Engineer: The target is a bacterial protein containing the sporulation initiation factor Spo0A C-terminal domain.

Target sequence: MSERTAKDAIKKIAKREGKSESEIRQEMEKAIMIGFLNKGTRNMWDNLFGVGKLPSPEEFITVLSMNVGKKKKWDKKAYF

Starting antibody Fv, with heavy (H:) and light (L:) chains each numbered sequentially: VH: QVQLQESGPGLVKPSETLSLTCTVSGFSISVYSWHWVRQAPGKGLEWLGVISGEEITNYNTPFTSRLTISVDTSKNQFSLKLSSVTAADTAVYYCARMSLYAFDHWGQGTLVTVSS VL: EIVLTQSPDFQSVTPKEKVTITCRASQSVGSALHWYQQKPDQSPKLLIKHATELVSGIPSRFSGSGSGTDFTLTINSLEAEDAATYYCQQHDVLPFTFGQGTKLEIK

Structure prediction before any mutation:
Amino acid sequence: MSERTAKDAIKKIAKREGKSESEIRQEMEKAIMIGFLNKGTRNMWDNLFGVGKLPSPEEFITVLSMNVGKKKKWDKKAYF
Amino acid sequence: QVQLQESGPGLVKPSETLSLTCTVSGFSISVYSWHWVRQAPGKGLEWLGVISGEEITNYNTPFTSRLTISVDTSKNQFSLKLSSVTAADTAVYYCARMSLYAFDHWGQGTLVTVSS
Amino acid sequence: EIVLTQSPDFQSVTPKEKVTITCRASQSVGSALHWYQQKPDQSPKLLIKHATELVSGIPSRFSGSGSGTDFTLTINSLEAEDAATYYCQQHDVLPFTFGQGTKLEIK
Repeated sequence: MSERTAKDAIKKIAKREGKSESEIRQEMEKAIMIGFLNKGTRNMWDNLFGVGKLPSPEEFITVLSMNVGKKKKWDKKAYF
Repeated sequence: QVQLQESGPGLVKPSETLSLTCTVSGFSISVYSWHWVRQAPGKGLEWLGVISGEEITNYNTPFTSRLTISVDTSKNQFSLKLSSVTAADTAVYYCARMSLYAFDHWGQGTLVTVSS
Repeated sequence: EIVLTQSPDFQSVTPKEKVTITCRASQSVGSALHWYQQKPDQSPKLLIKHATELVSGIPSRFSGSGSGTDFTLTINSLEAEDAATYYCQQHDVLPFTFGQGTKLEIK
């Protein structure tokens, strides 16, 4: 797994999609808001980011990449 | 260029429902989150709630039983209904777009007076 | 909910003076704080985002600083058109909240 910063990941996605970094951030904010507001995932979000916290796109990528990269070691503890 | 415009009755009787519509032009409503904010005369700003994606909403705690925010994508509009209004609901109502977690575009606001 | 307390509530200022407005959060919001300007009978206008980032098109006499719980909006060399009410707003935790506002008048 790359040790890239979340900002580098956003820049790379923007180049790949032919979009500005601002446009990519806005798309991520929409997805984050949908997931954050979903009652079915409320406990998971609060555990990952803090109770009621609305993560930035950078925080979202950082936390998810850390958990995906270590998913095997965290299966029982990180998600339940 | 993105423009937001509030419309609806400026006078509402106590106990009835306040109903406003925000018409969005210059951009698709399905892309951003869309918010209602109000300002009582001579007072500060109060966030009411958000609609993001298709009909996914969050409302400020005092309004959870009275507020409904909805969207009509075919008209590029989102709406507010606030039931059981009192004089305390007299305010200028703004619709706003959120981008990068900031309210970067606002409607001009519409005064709604709740009056006997 | 996060309460934002601004100081002062009101200030009468002379053109070309440096003006400082503070915003204090009841708990840390990191840098998740914005500043808005509202002139009479107008909608709010975004000035500073994420505590320190000047919005494109806003004069460079405006600046923001701080993180955590203590934030400052500074106007270096006030101009007459800066007479307005200024609000801070946090976006760290729902519900979003605003400070009570700081009104600046030109003497």

Analyst: Every structure and every shift in binding discussed here is a computed prediction, with no measurement behind it.

Engineer: The first candidate combines H:Ser52→Val and H:Tyr101→His. What do the original residues touch?

Analyst: H:Ser52 grazes the target's Met33, Ile34 and Leu37. H:Tyr101 rests against target Glu29, Leu54 and Pro55, and hydrogen-bonds to Glu29 and Pro55.

The pair ranks lower. Valine settles against Met33 and Ile34, but histidine loses Glu29, and hydrogen bonds to target Gln26 and Gly52 disappear elsewhere. Either substitution could be responsible.

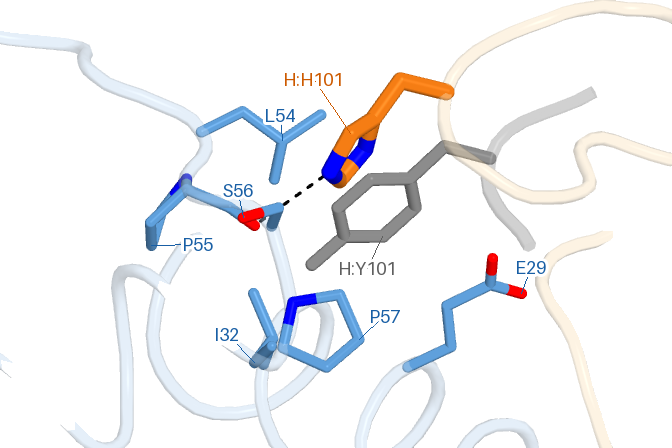
H:Tyr101→His, with the old side chain gray, the new one orange, and target residues including Glu29, Leu54 and Pro55 blue. Only one of the repeated predictions is pictured each time, with dashes for its possible hydrogen bonds; the text counts only contacts that most of the models share.

Engineer: What about H:Tyr101→Phe alone, at that same Glu29, Leu54 and Pro55 patch?

Analyst: It ranks about level with the start, which stays the best design so far. Phenylalanine gives up the hydrogen bond to Pro55, keeps its backbone bond to Glu29, and lies against target Glu29, Ile32, Met33 and Leu54. The ring probably matters more than the hydroxyl.

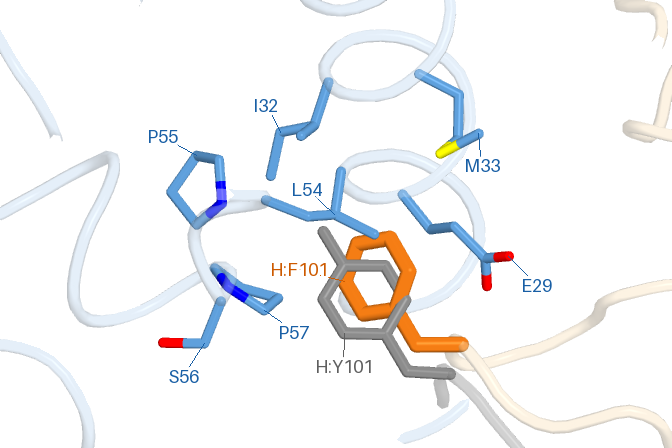
H:Tyr101→Phe among target residues including Glu29, Ile32, Met33 and Leu54.

Engineer: How does H:Leu100→Tyr fare with L:Phe96→Glu?

Analyst: H:Leu100 contacts target Arg25 and bonds to Glu29 through its backbone, while L:Phe96 meets target Leu54. This candidate ranks far lower. No reliable bound arrangement emerges, so there are no new contacts to read. A charge beside hydrophobic Leu54 could be costly, as could the bulkier tyrosine.

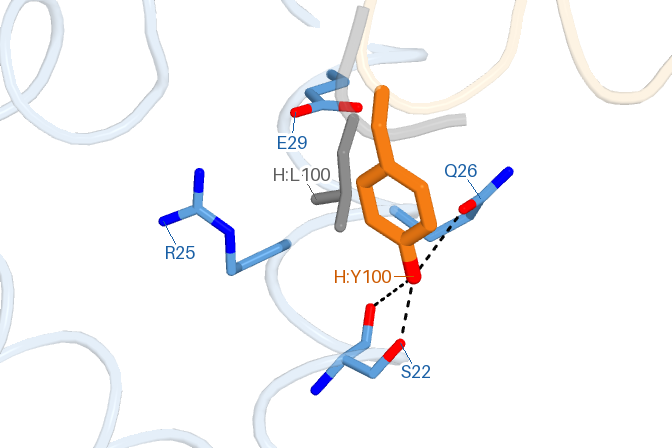
H:Leu100→Tyr with target Ser22, Arg25, Gln26 and Glu29.

Engineer: And H:Tyr32→His with L:Asp92→Glu?

Analyst: H:Tyr32 touches and hydrogen-bonds to target Gln26. L:Asp92 has a salt bridge to target Lys53 and a backbone bond to Leu54. The ranking is essentially unchanged. Glutamate preserves the aspartate's interactions, whereas histidine finds no lasting contact, and H:Ser99 also loses its bond to Gln26.

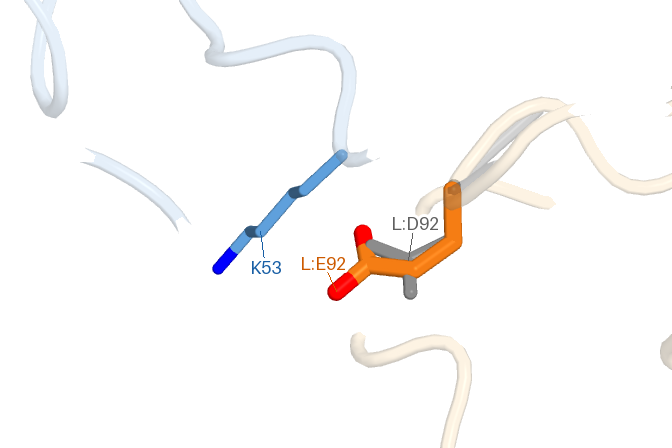
L:Asp92→Glu beside target Lys53.

Engineer: Suppose the only substitution is H:Tyr32→Gln, replacing the ring that meets Gln26.

Analyst: That ties, roughly, with the start. Glutamine has no stable partner, H:Ser99 loses its Gln26 bond, and H:Asn58 leaves target Leu37. Those hydrogen bonds to Gln26 seem to contribute little, perhaps because water can replace them.

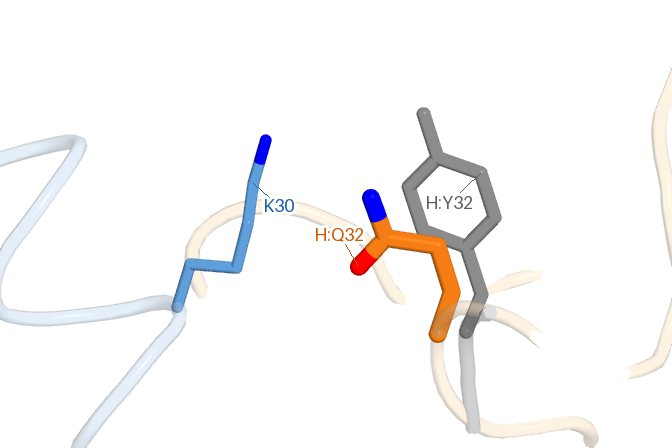
H:Tyr32→Gln near target Lys30, with the old binder superimposed on the new pose.

Engineer: What does L:Asp92→Glu do by itself, where aspartate pairs with Lys53?

Analyst: It ranks about the same. The salt bridge and the backbone bond to Leu54 both persist, so the site apparently accepts a longer acid without benefiting from it.

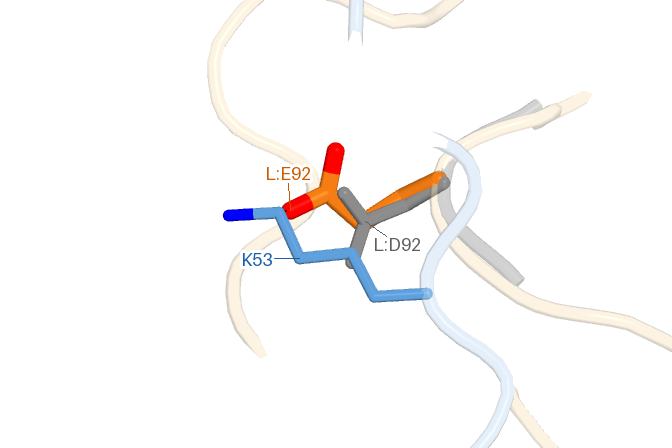
L:Asp92→Glu and the target's Lys53.

Engineer: Next is H:Ile56→Asn, in the second heavy-chain binding loop.

Analyst: The isoleucine leans on target Leu37. With asparagine, the candidate ranks far higher and becomes the best design so far. The new residue still touches Leu37, while H:Asn58 stops doing so. These contacts don't explain so large a gain, though a polar amide may suit a partly exposed position better than a branched hydrocarbon.

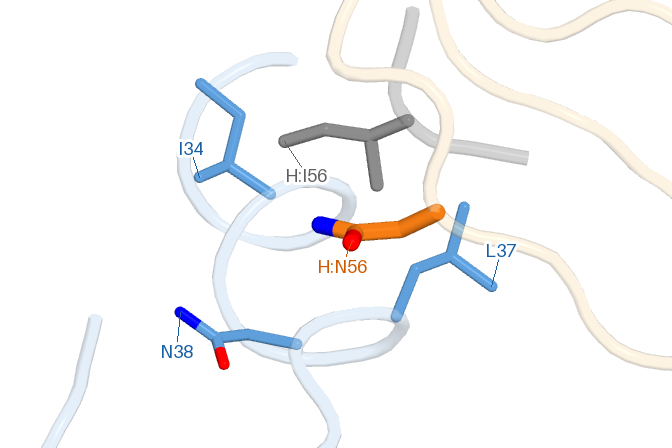
H:Ile56→Asn with target Ile34, Leu37 and Asn38.

Engineer: Carrying H:Asn56 forward, what happens with H:Tyr101→Glu?

Analyst: Replacing the ring that covers target Glu29, Leu54 and Pro55 gives a candidate that ranks lower. The backbone bond to Glu29 survives, but glutamate rests only against target Ser56, while L:Leu94 picks up Leu54. An acid is probably a poor match for a largely nonpolar patch bordered by another acid.

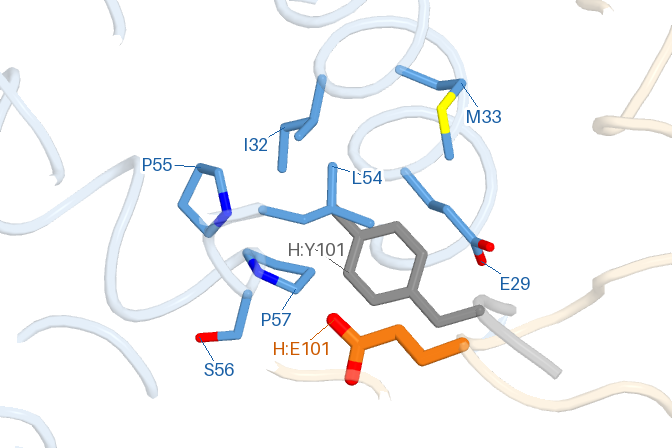
H:Tyr101→Glu amid target residues including Glu29, Leu54, Pro55 and Ser56.

Engineer: Consider H:Ser99→His together with L:Asp92→Arg.

Analyst: H:Ser99 now only brushes target Gln26. L:Asp92 pairs with target Lys53 but also sits near the negative charge of Glu59.

This combination ranks higher, and both substitutions are kept. Histidine lies against Gln26. Arginine forms a salt bridge to Glu59 and retains the backbone bond to Leu54, although it is close to positive Lys53. H:Thr57 gains a backbone bond to target Lys39, and L:Val93 loses Gly52. The new charge pairing or the fuller Gln26 contact may help, but their effects can't be separated.

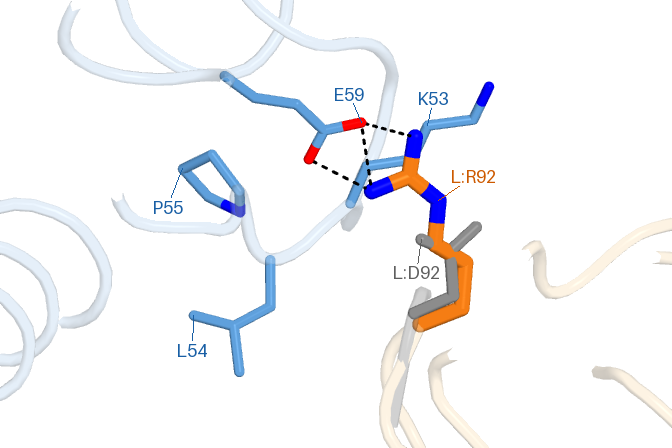
L:Asp92→Arg with target Lys53, Leu54, Pro55 and Glu59.

Engineer: On that background, how does H:Tyr101→Asn compare?

Analyst: Tyrosine still spans target Glu29, Leu54 and Pro55, and its replacement ranks far lower. Asparagine hardly reaches Glu29, Met33 or Leu54, and other heavy-chain contacts with Gln26, Met33 and Lys39 fall away. A small polar side chain likely cannot fill the space the ring occupies.

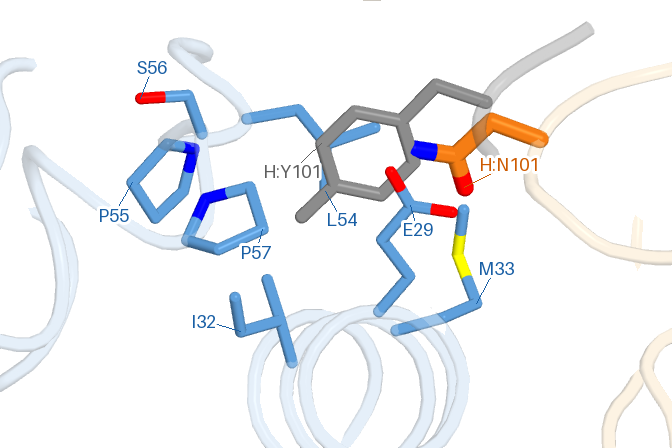
H:Tyr101→Asn facing target residues including Glu29, Met33 and Leu54.

Engineer: What of H:His99→Val plus L:Phe96→Val?

Analyst: The histidine contacts target Gln26, and the phenylalanine target Leu54. Together the valines rank far lower, and the complex is too uncertain to assign contacts. Both candidates that replace L:Phe96 behave this way, suggesting its ring matters, but each also carries a second substitution.

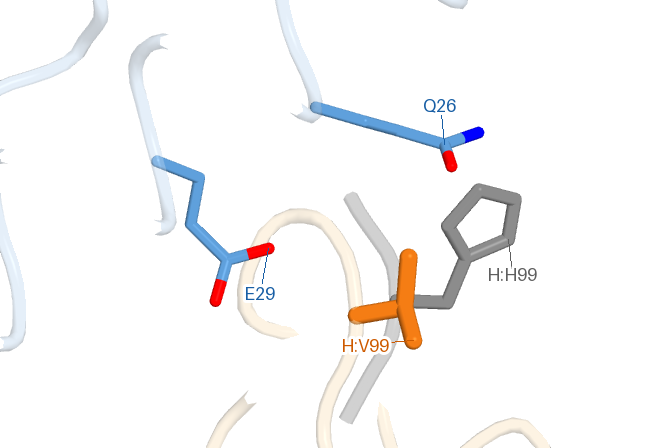
H:His99→Val beside target Gln26 and Glu29.

Engineer: Take H:Asn56→Ile with H:Asn58→Thr.

Analyst: H:Asn56 sits against target Leu37, which H:Asn58 only skims. The result ranks far lower than the best design so far. Both positions keep similar contacts, but H:Glu54 loses target Ile34, H:Thr57 loses Lys39 and H:Leu100 loses Gln26, while contacts appear at Lys30 and Lys53. The drop fits the earlier preference for H:Asn56, although threonine may contribute.

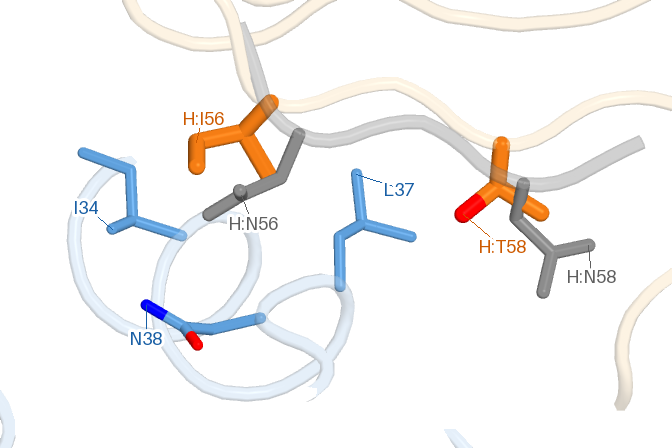
H:Asn56→Ile and H:Asn58→Thr with target Ile34, Leu37 and Asn38.

Engineer: Where does H:Val31→Thr land?

Analyst: The valine lies at the edge of target Gln26 and Lys30. The ranking hardly moves, so valine stays. Threonine is similar in size and shape and makes the same marginal contacts, which probably accounts for the tie.

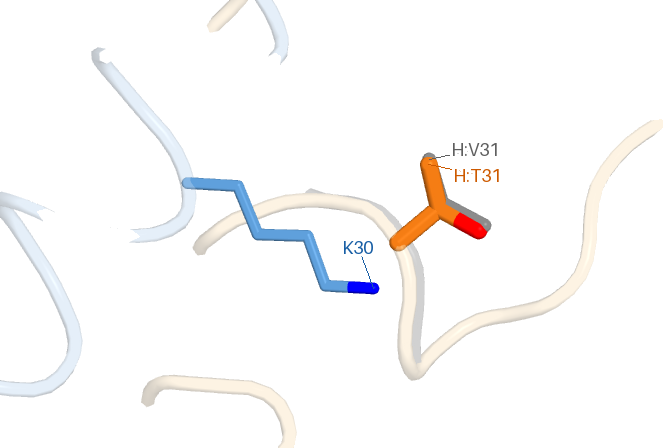
H:Val31→Thr near target Lys30.

Engineer: And the neighbouring pair L:Arg92→Ile and L:Val93→Trp?

Analyst: Arginine bridges to target Glu59, while valine lightly touches Val51, Gly52 and Lys53. This one ranks lower. Both new side chains lean on Lys53 and the backbone bond to Leu54 remains, but the salt bridge is gone. The added packing may not repay that loss, or tryptophan may have a cost of its own.

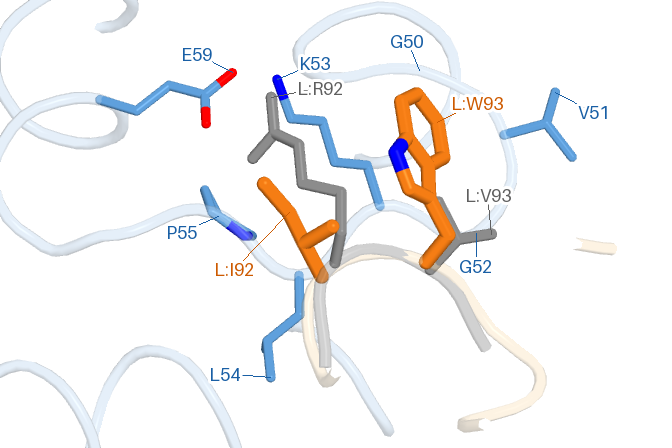
L:Arg92→Ile and L:Val93→Trp with target residues including Gly52, Lys53, Leu54 and Glu59.

Engineer: What follows from H:Val50→Tyr?

Analyst: Valine meets target Leu37, and the tyrosine version ranks lower. It still touches Leu37, now joined by H:Ser33 and H:Ser52, and H:Asn56 reaches target Lys39. However, H:Tyr32 and H:His99 lose Gln26, and H:Glu54 loses Ile34. The larger ring seems to shift the target, adding contacts at one end of its helix at the expense of those further along.

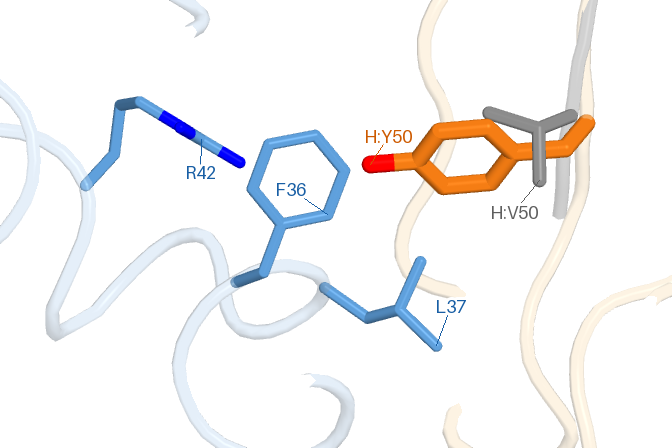
H:Val50→Tyr with target Phe36, Leu37 and Arg42, the old binder overlaid on the new pose.

Engineer: How about H:Ser52→Val paired with L:Leu94→Asp?

Analyst: H:Ser52 scarcely meets target Leu37. L:Leu94 rests on target Phe36 and shares a backbone bond with Gly52. The candidate ranks lower. Aspartate keeps both interactions, and valine reaches target Lys30, Met33 and Ile34. Nearby, H:Asn56 moves from Leu37 to Ile34, and H:Thr57 loses its bond to Lys39. Either a charge against Phe36 or this rearrangement could be the cause.

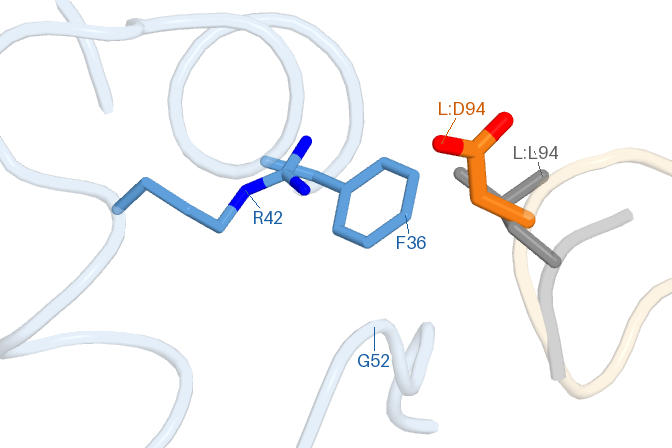
L:Leu94→Asp with target Phe36, Arg42 and Gly52.

Engineer: What does H:Val31→Asp do, at the fringe of target Gln26 and Lys30?

Analyst: It ranks higher and joins the best design so far. Aspartate makes a salt bridge to Lys30 and a backbone hydrogen bond to Gln26. H:Asn56, H:Met98 and H:Tyr101 also gain contacts with target Asn38, Glu29 and Ser56, respectively. Since neutral threonine makes no real difference here, the complementary charge is the likely reason.

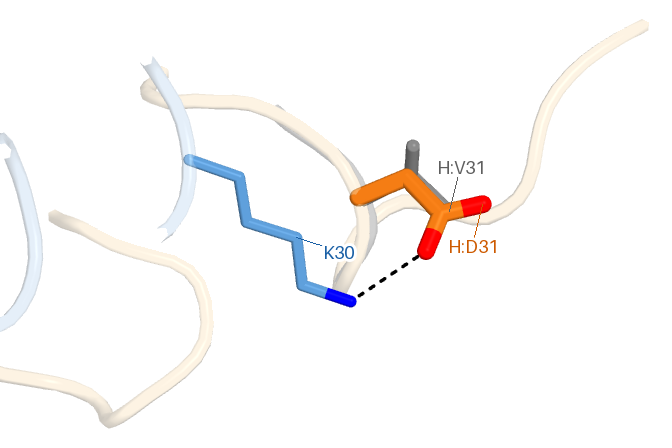
H:Val31→Asp beside target Lys30.

Engineer: And H:Ser52→Ala?

Analyst: Serine makes only glancing contact with target Met33, Ile34 and Leu37. Alanine ranks about equal and is not kept. It fits against Met33 and Ile34, but H:Ser33, H:Glu54 and H:Asn56 lose Met33, Ile34 and Asn38, respectively, so gains and losses plausibly cancel.

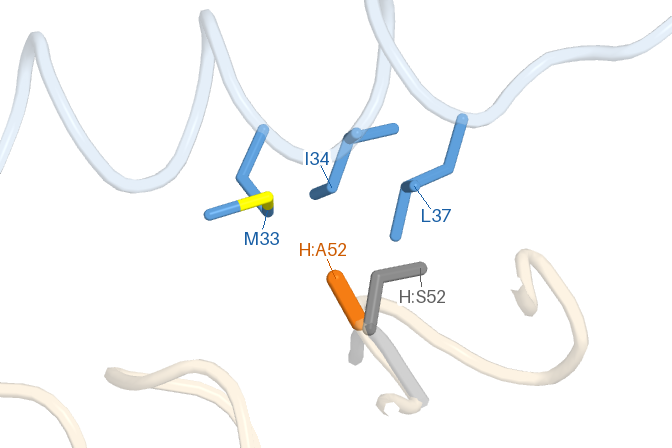
H:Ser52→Ala with target Met33, Ile34 and Leu37.

Engineer: Which design is best overall?

Analyst: The one carrying H:Val31→Asp, H:Ile56→Asn, H:Ser99→His and L:Asp92→Arg. It ranks far higher than the start, and its interface is predicted with confidence.

Its sequence is: VH: QVQLQESGPGLVKPSETLSLTCTVSGFSISDYSWHWVRQAPGKGLEWLGVISGEENTNYNTPFTSRLTISVDTSKNQFSLKLSSVTAADTAVYYCARMHLYAFDHWGQGTLVTVSS VL: EIVLTQSPDFQSVTPKEKVTITCRASQSVGSALHWYQQKPDQSPKLLIKHATELVSGIPSRFSGSGSGTDFTLTINSLEAEDAATYYCQQHRVLPFTFGQGTKLEIK

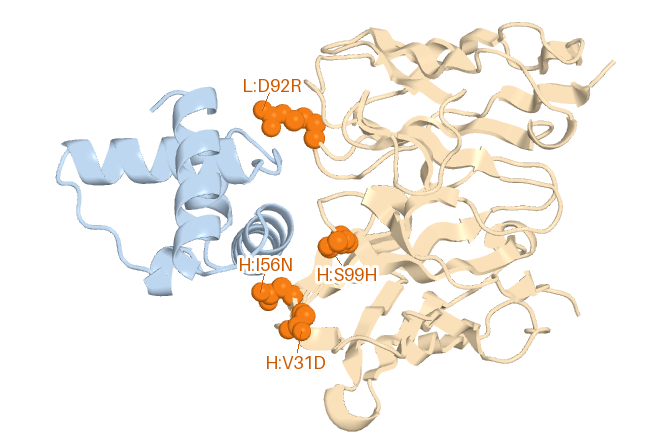
The whole final complex, with the target pale blue, the binder pale orange, and side chains that differ from the start as orange spheres.

Engineer: So what does this target want from a binder?

Analyst: The predictions favor a nonpolar centre with well-placed polar residues around it. At H:101 they favor tyrosine or phenylalanine against target Glu29 and Leu54. They also support keeping H:Leu100 on target Arg25, L:Phe96 on Leu54 and L:Leu94 on Phe36, though that evidence comes from paired substitutions. Beside target Leu37, compact valine is preferred to tyrosine at H:50.

The clearest single gain is asparagine at H:56, which in the final model touches target Leu37 and Asn38 and hydrogen-bonds to the backbone of Ile34. An acid at H:31 suits target Lys30. Arginine at L:92, facing Glu59, and histidine at H:99, on Gln26, are favored as a pair. H:32 tolerates losing its ring, and H:52 accepts serine or alanine.

The predictions argue against small polar or acidic residues at H:101, bulk at H:50, isoleucine at H:56 and, less certainly, acids at L:94 or L:96. Extra local contact brings no predicted gain in these candidates when it costs established contacts nearby.